The binder, an antibody Fv, covered a surface of the Ig-like C1-type domain of human IgG receptor FcRn (large subunit p51) where an exposed loop ran beside a hydrophobic strand patch edged with basic residues. All binding effects, structures and contacts described here were computed, not measured.

Target sequence: PPSMRLKARPSSPGFSVLTCSAFSFYPPELQLRFLRNGLAAGTGQGDFGPNSDGSFHASSSLTVKSGDEHHYCCIVQHAGLAQPLRVE

Starting binder: VH: QITLKESGPTLVKPTQTLTLTCTFSGFSQSDIIYAFSWIRQPPGKALEWLALIENSDSKDNNPSLKSRLTVTKDTSKNQVVLTMTNMDPVDTATYYCARGSLFEGFGYWGQGTLVTVSS VL: DIQMTQSPSSLSTSVGDRVTITCRASQGIDIVVAWYQQKPGKAPKLLIYESTKLHSGVASRFSGSGSGTDFTFTISSLQPEDVATYFCQQSFSSPLTFGQGTKLEIK

Folding the sequences together gives this model.
Amino acid sequence: PPSMRLKARPSSPGFSVLTCSAFSFYPPELQLRFLRNGLAAGTGQGDFGPNSDGSFHASSSLTVKSGDEHHYCCIVQHAGLAQPLRVE
Amino acid sequence: QITLKESGPTLVKPTQTLTLTCTFSGFSQSDIIYAFSWIRQPPGKALEWLALIENSDSKDNNPSLKSRLTVTKDTSKNQVVLTMTNMDPVDTATYYCARGSLFEGFGYWGQGTLVTVSS
Amino acid sequence: DIQMTQSPSSLSTSVGDRVTITCRASQGIDIVVAWYQQKPGKAPKLLIYESTKLHSGVASRFSGSGSGTDFTFTISSLQPEDVATYFCQQSFSSPLTFGQGTKLEIK
Repeated sequence: PPSMRLKARPSSPGFSVLTCSAFSFYPPELQLRFLRNGLAAGTGQGDFGPNSDGSFHASSSLTVKSGDEHHYCCIVQHAGLAQPLRVE
Repeated sequence: QITLKESGPTLVKPTQTLTLTCTFSGFSQSDIIYAFSWIRQPPGKALEWLALIENSDSKDNNPSLKSRLTVTKDTSKNQVVLTMTNMDPVDTATYYCARGSLFEGFGYWGQGTLVTVSS
Repeated sequence: DIQMTQSPSSLSTSVGDRVTITCRASQGIDIVVAWYQQKPGKAPKLLIYESTKLHSGVASRFSGSGSGTDFTFTISSLQPEDVATYFCQQSFSSPLTFGQGTKLEIK
């Protein structure tokens, strides 16, 4: 099962980038999606790749307005999870 | 089976406060993510989103209505309540409550209630 | 605020015809578009979510496509019961906004 993290950092003035990251998971099939107040907010732009130990990592990033970050969460779907996991 | 029904006054005078209640049924909520929203439609015009409240009690209001809106939720009564202050004739509209869940748009709507604002 | 501009504003066509309605967002909204049908005196009914996905119980003649700023809603073969007004809606950014609607009639 994946280890998950959602992180925000400033980007251009008035904007922040939210990055949802999944670490050390197998099998490689995994889906990351963003919600804003419980409604779909896109999948963002992201990466996927193998780790040296045969597991995988993935991330996705979404640009949002500064001050709006607390409205967002990331949903991960993966075979190692009994149900979709909410990351805040 | 999930249903929603709006209730409240159908006639309100200018400057008064409108309180609308959305009663929902057929819904037993666990940790699944969902949101209730209030949306209005003036006669013959486009839909306008007013506010929402998520199952986590996180809230969002249309900034064009500023501080006129308050949305609250009472899960013990299966109710979502909208309060809108300082009503004006331009606020005459059909008011809907709606529910969205996990990546879907608003899949469940009440039948709506027409609120007329006039003296 | 993200404006959703629909085209055309009204459309009259024949039973069995293909119907295409477009919606343009004023800025990129990924695939975060829903399409609704509304009949007079009734609440909107969700047809399509996330640009392309059919909501449960919706007929397969309805479909959607697009990403970014340009989105299309299609009825492959118009039926008499499809007379309604159709709206697009974005939930990518607050405030949530709807298109102005497209009124569909049968001539």

Binder residues carry H: (heavy) or L: (light), and target residues have no prefix. Numbering is sequential along each chain. Each trial mutated the template, the best design so far.

## Trial 1

For the binder carrying H:D60E/H:F103E/H:F106Y/L:L96Q, predicted association was slightly favored over the start, making it the template. H:Glu60 kept the Arg36 salt bridge and added a hydrogen bond to Asn37. H:Glu103 traded hydrophobic packing for a salt bridge to Arg33, while H:Leu102 spread onto Arg33 and Leu35, perhaps compensating. H:Tyr106 still lay against Leu39, and L:Gln96 remained peripheral.

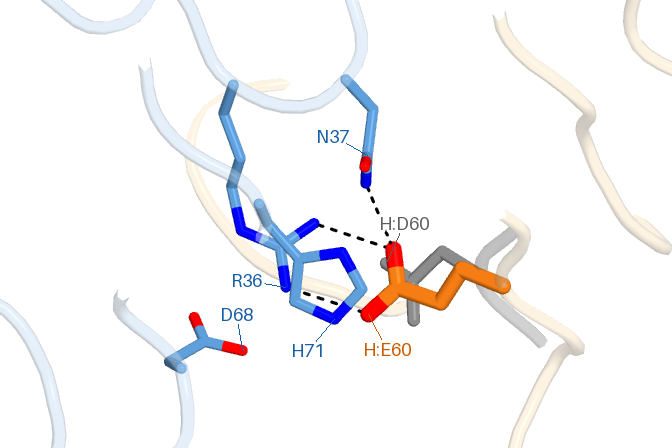
H:D60E beside Arg36, Asn37, Asp68 and His71, with the old side chain gray, the new one orange and target residues blue. Dashes in these pictures mark polar contacts in a single prediction; only those that persist from model to model count as bonds in the text.

## Trial 2

H:Q29R/H:L102F/L:S93D was predicted to bind more strongly than the template and was carried forward. H:Phe102 kept Leu35 and Ile75 covered and gained a backbone hydrogen bond with Gly38. L:Asp93, replacing an unengaged serine, formed salt bridges with Arg36 and Lys65 despite nearby Asp68. Either could explain the gain, as position H:29 had no lasting contact before or after.

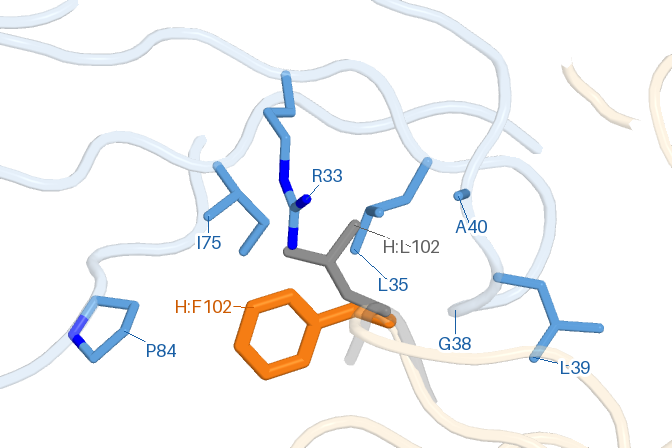
H:L102F with target Leu35, Gly38 and Ile75.

## Trial 3

For H:I33H/H:G100F/L:S94Q, predicted binding was far lower, and the variant could not be placed reliably. H:Ile33 had rested on Leu35, Gly38, Ile75 and Arg86. Polar histidine may have suited that patch poorly, or phenylalanine may have crowded the space beside Leu39.

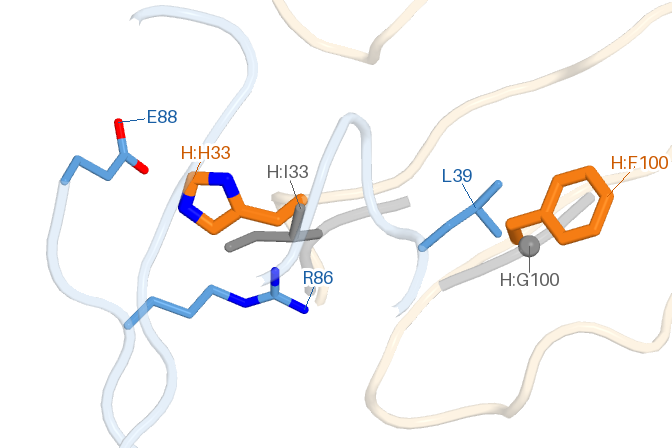
H:I33H/H:G100F near target Leu39 and Arg86, with the template laid onto the new pose.

## Trial 4

The modelled complex with H:D31Y/H:I33W/L:D93W was about as tight as with the template, which was retained. H:Trp33 lost Gly38 but reached Pro84, and H:Tyr31 stayed unengaged. L:Trp93 exchanged salt bridges for packing against Phe15, Val64 and Lys65, so nonpolar contact may have offset lost charge pairing.

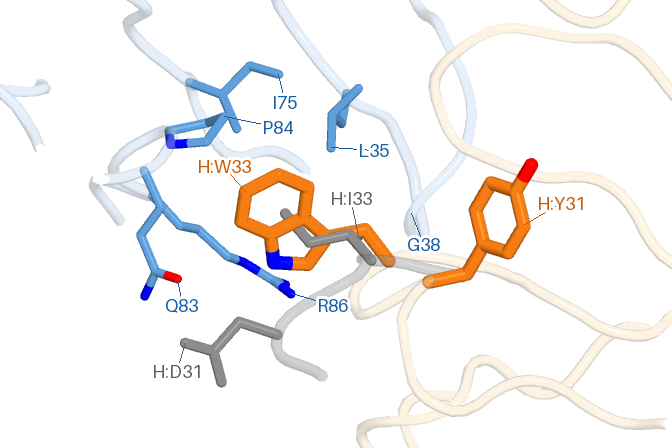
H:I33W/H:D31Y with target Leu35, Ile75, Pro84 and Arg86.

## Trial 5

With H:E54Y/H:S101A/H:F102K/H:Y106M, predicted association was strongly disfavored, and no dependable pose emerged. The mutations removed the acid paired with Arg86 and put a charge where H:Phe102 had covered Leu35 and Ile75. Burying lysine there, near Arg33, was plausibly costly.

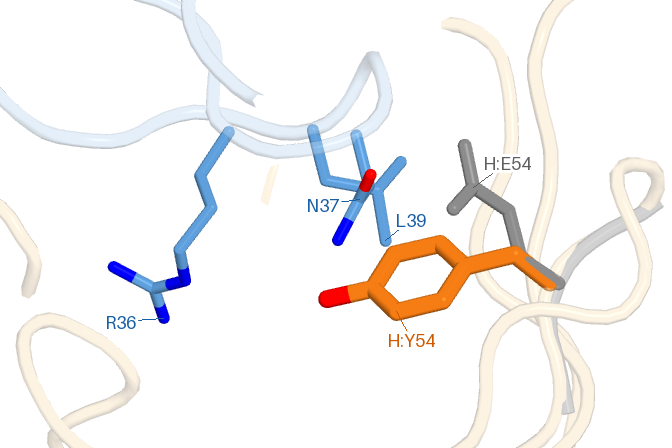
H:E54Y near target Arg36, Asn37 and Leu39, with the template laid onto the new pose.

## Trial 6

H:A35V/H:E54Q/H:S56T/L:F92Y was predicted to bind slightly more strongly and became the template. H:Val35 offered Leu39 a larger nonpolar side chain. H:Gln54 kept Asn37 but lost Gly38 and the Arg86 salt bridge, and L:Tyr92 left Leu62. Elsewhere, hydrogen bonds formed to Gln77 and Thr43, while L:Asp93 lost Arg36. These mixed changes did not clearly explain the gain.

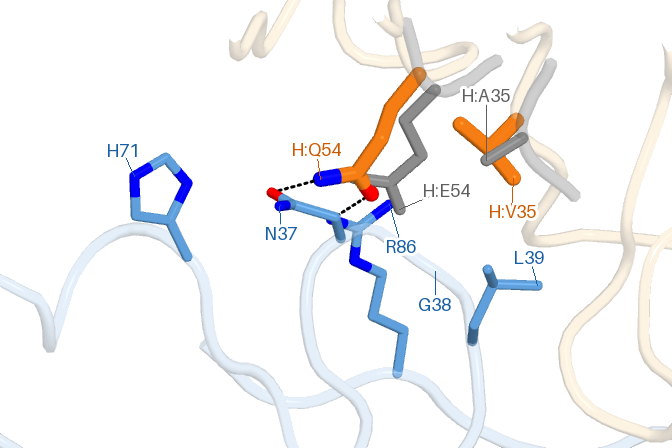
H:E54Q/H:A35V with target Asn37, Gly38, Leu39 and Arg86.

## Trial 7

For H:I33W/H:S101M/H:F102L/L:D30Q, computed binding was much lower, with an uncertain pose. H:Trp33 and H:Leu102 had each been accommodated earlier. That suggested trouble from their combination, from methionine's bulk beside Gly38 and Leu39, or from disturbing the hydrogen bonds between L:Asp30 and Thr43.

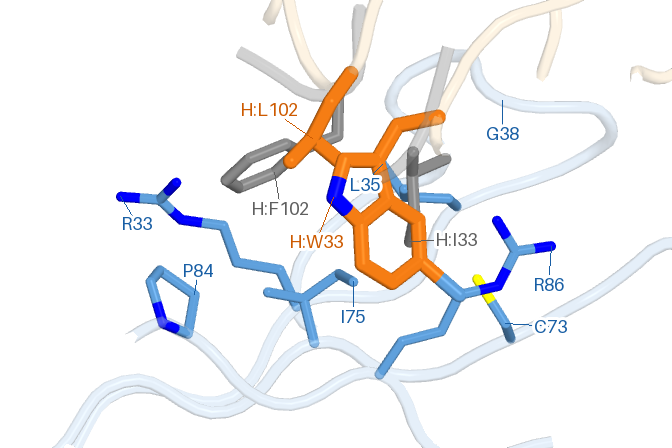
H:F102L/H:I33W with target Leu35, Gly38 and Ile75.

## Trial 8

The H:S30W/H:I32L/H:Q54L/H:S101T variant was modelled to bind about as tightly as the template and was not kept. H:Leu32 extended from Pro84 onto Ile75 and Arg86, but H:Ile33 lost Leu35, Gly38 and Ile75, so packing seemed merely redistributed. The other mutated positions kept their contacts.

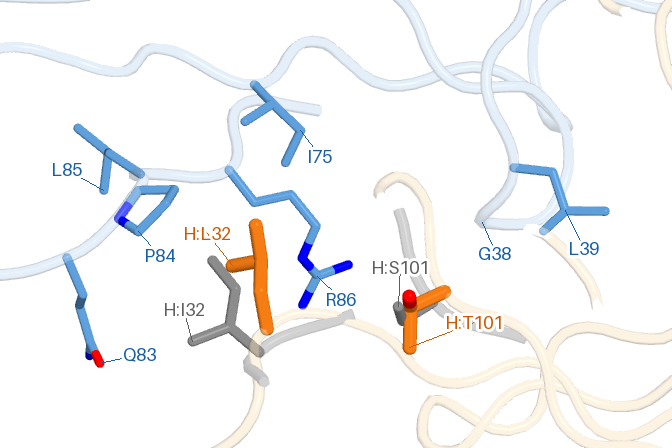
H:I32L/H:S101T with target Leu39, Ile75, Pro84 and Arg86.

## Trial 9

For the binder carrying H:I33V/H:S58N/L:S94W, predicted association was disfavored relative to the template. H:Val33 kept isoleucine's partners, H:Asn58 gained a hydrogen bond to the His70 backbone, and L:Trp94 only grazed Arg36. The contacts did not explain the loss, though valine may have filled the patch less completely.

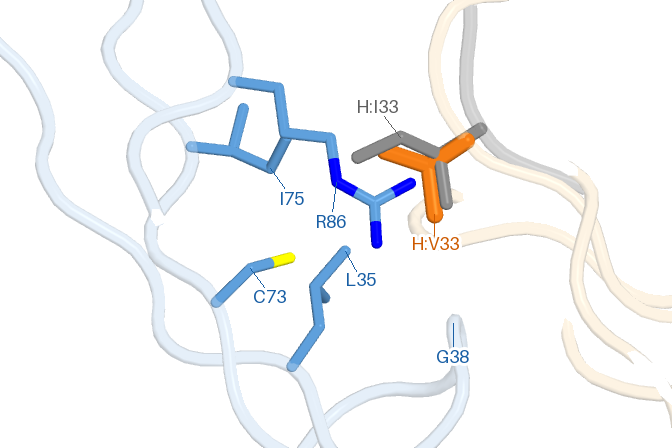
H:I33V with target Leu35, Gly38, Ile75 and Arg86.

## Trial 10

H:I32T/H:S58K/L:S91T/L:S94D was predicted to bind about as strongly as the template, which stayed. H:Thr32 swapped packing for hydrogen bonds to Gln83 and the Pro84 backbone, H:Lys58 bonded to the His70 backbone, and L:Thr91 met Leu39. L:Asp94 bonded to Arg36 and Asn37 while H:Glu60 lost those same bonds, suggesting that the acids competed.

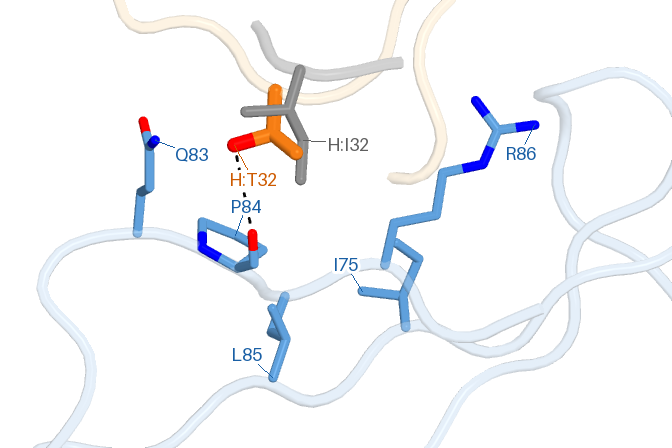
H:I32T with target Gln83 and Pro84.

## Trial 11

For H:V35L/H:Q54A, predicted binding was higher, and both mutations entered the template. H:Leu35 reached beyond Leu39 to Asn37 and Gly38, while the small H:Ala54 still touched Asn37. H:Ile33 shifted from Leu35 and Ile75 toward Asn37, H:Ile32 took over Ile75, and H:Ser58 regained a hydrogen bond to Asn37. Together, the pair probably fitted the loop more closely.

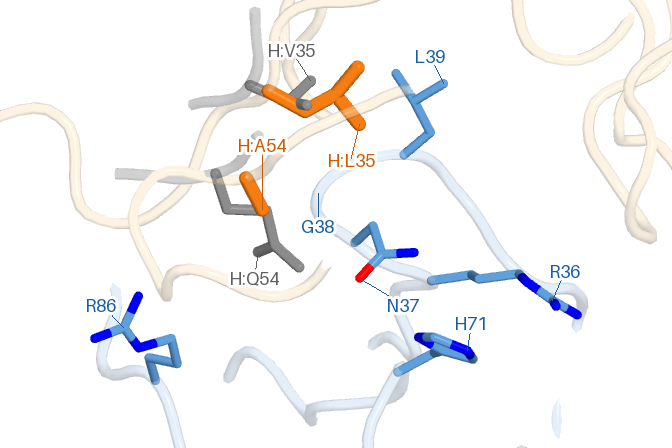
H:V35L/H:Q54A with target Asn37, Gly38 and Leu39.

## Trial 12

The complex with H:I32R/L:V32M was predicted to be far less tight, and its arrangement was unreliable. H:Ile32 had lain against Ile75 and Pro84, and L:Val32 against Ala40 and Ala41. Arginine may have been repelled by Arg86, or methionine may have been too long for the alanine surface.

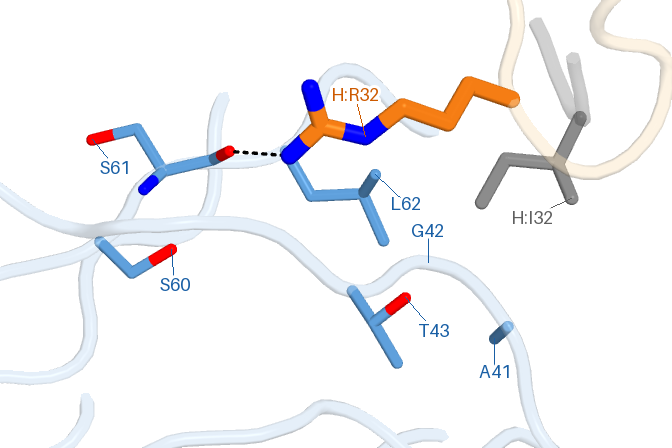
H:I32R near target Ala41, Thr43 and Leu62, with the template laid onto the new pose.

## Trial 13

With H:S58K/H:S101N/L:V32I/L:S91T, computed association was disfavored. L:Ile32 added Gly42 and L:Thr91 settled against Leu39, but H:Lys58 gave up serine's hydrogen bonds to Asn37 and His71 for contact with His70. H:Ile32 also lost Ile75, Pro84 and Arg86. The heavy-chain losses apparently outweighed the extra packing.

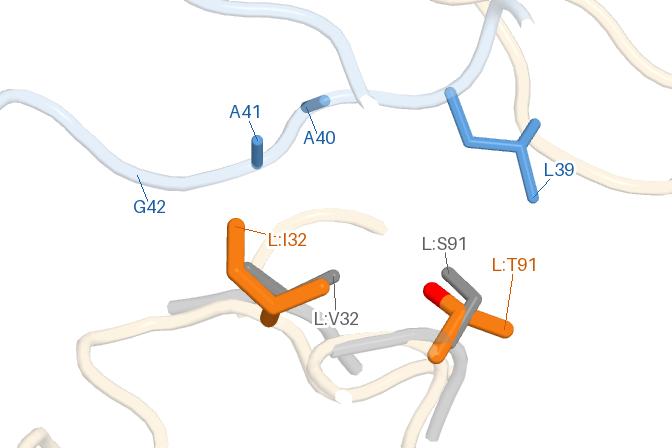
L:V32I/L:S91T with target Leu39 through Gly42.

## Trial 14

H:K59H/L:D30S/L:Y92D/L:Q96F was predicted to bind far more weakly, without a trustworthy placement. Of the replaced residues, only L:Asp30 had been firmly engaged, at Gly42 and Thr43. Serine may have been too short there, although changes at the marginal positions could also have unsettled the binder's loops.

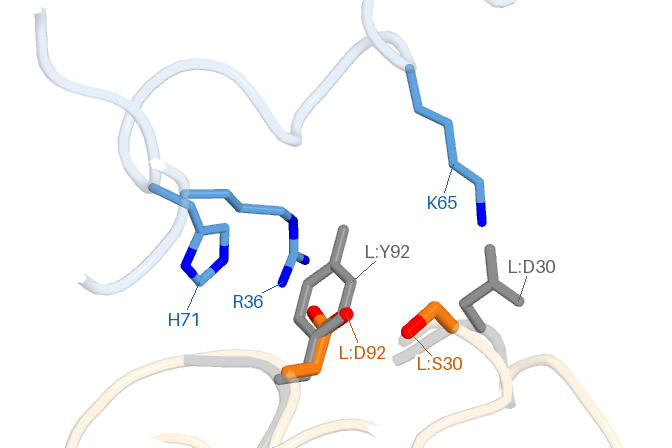
L:Y92D/L:D30S near target Arg36, Lys65 and His71, with the template laid onto the new pose.

## Trial 15

For H:L35N/H:F102Q/L:D30N/L:D93Q, modelled binding was lower. H:Asn35 replaced loop packing with a hydrogen bond to the Asn37 backbone, H:Gln102 lost Ile75, and L:Gln93 lacked the template's salt bridges to Arg36 and Lys65. L:Asn30 preserved the Thr43 hydrogen bonds, so lost hydrophobic contact and charge pairing were the likelier causes.

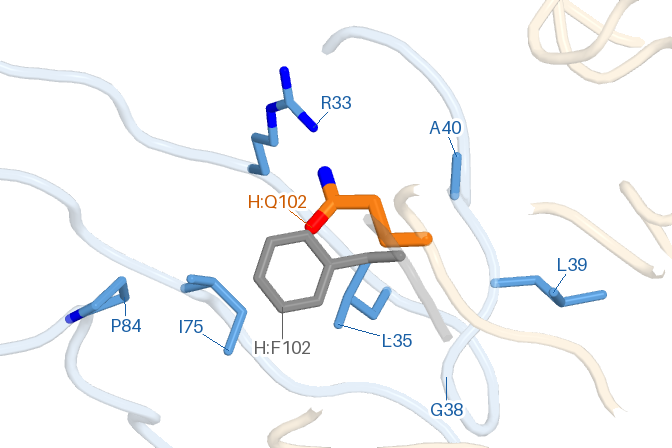
H:F102Q with target Arg33, Leu35, Gly38 and Ile75.

## Trial 16

The H:L52W/L:D30H variant was predicted to bind much less tightly than the template, and its position was unresolved. H:Leu52 had sat against Asn37, and L:Asp30 against Gly42 and Thr43. Bulky rings may have crowded either end of the target loop.

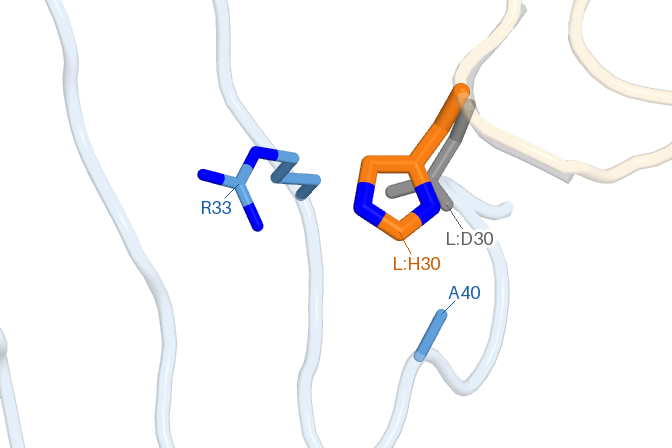
L:D30H near target Arg33 and Ala40, with the template laid onto the new pose.

## Final design

The best design came from trial 11 and also inherited the mutations of trials 1, 2 and 6, with alanine superseding glutamine at H:54. It was predicted to bind far better than the start, with moderate confidence in the interface.

Final binder: VH: QITLKESGPTLVKPTQTLTLTCTFSGFSRSDIIYLFSWIRQPPGKALEWLALIANTDSKENNPSLKSRLTVTKDTSKNQVVLTMTNMDPVDTATYYCARGSFEEGYGYWGQGTLVTVSS VL: DIQMTQSPSSLSTSVGDRVTITCRASQGIDIVVAWYQQKPGKAPKLLIYESTKLHSGVASRFSGSGSGTDFTFTISSLQPEDVATYFCQQSYDSPQTFGQGTKLEIK

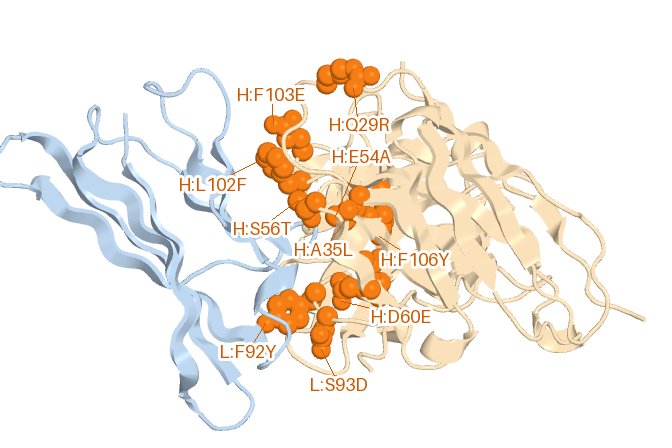
The final complex, with the target pale blue, the binder pale orange and side chains differing from the start as orange spheres.

## What the target wants

The predictions favored a close nonpolar fit around the Asn37 to Ala41 loop: leucines at H:35 and H:52, a small residue at H:54, an aromatic at H:106 and valine at L:32. The patch of Leu35, Ile75 and Pro84 suited H:Phe102 and H:Ile32, with H:Ile33 alongside. At the rim, the models favored acids at H:60, L:93 and L:50 facing Arg36, Lys65 and Arg33, and compact hydrogen-bonding residues at H:58 and L:30.

The predictions argued against positive charge at H:32 or H:102, polar replacements at H:33, H:35 or H:102, and large rings at H:52 or H:100. Every variant replacing L:Asp30 also fared worse. Because mutations always came in groups, these position-by-position preferences remained inferences.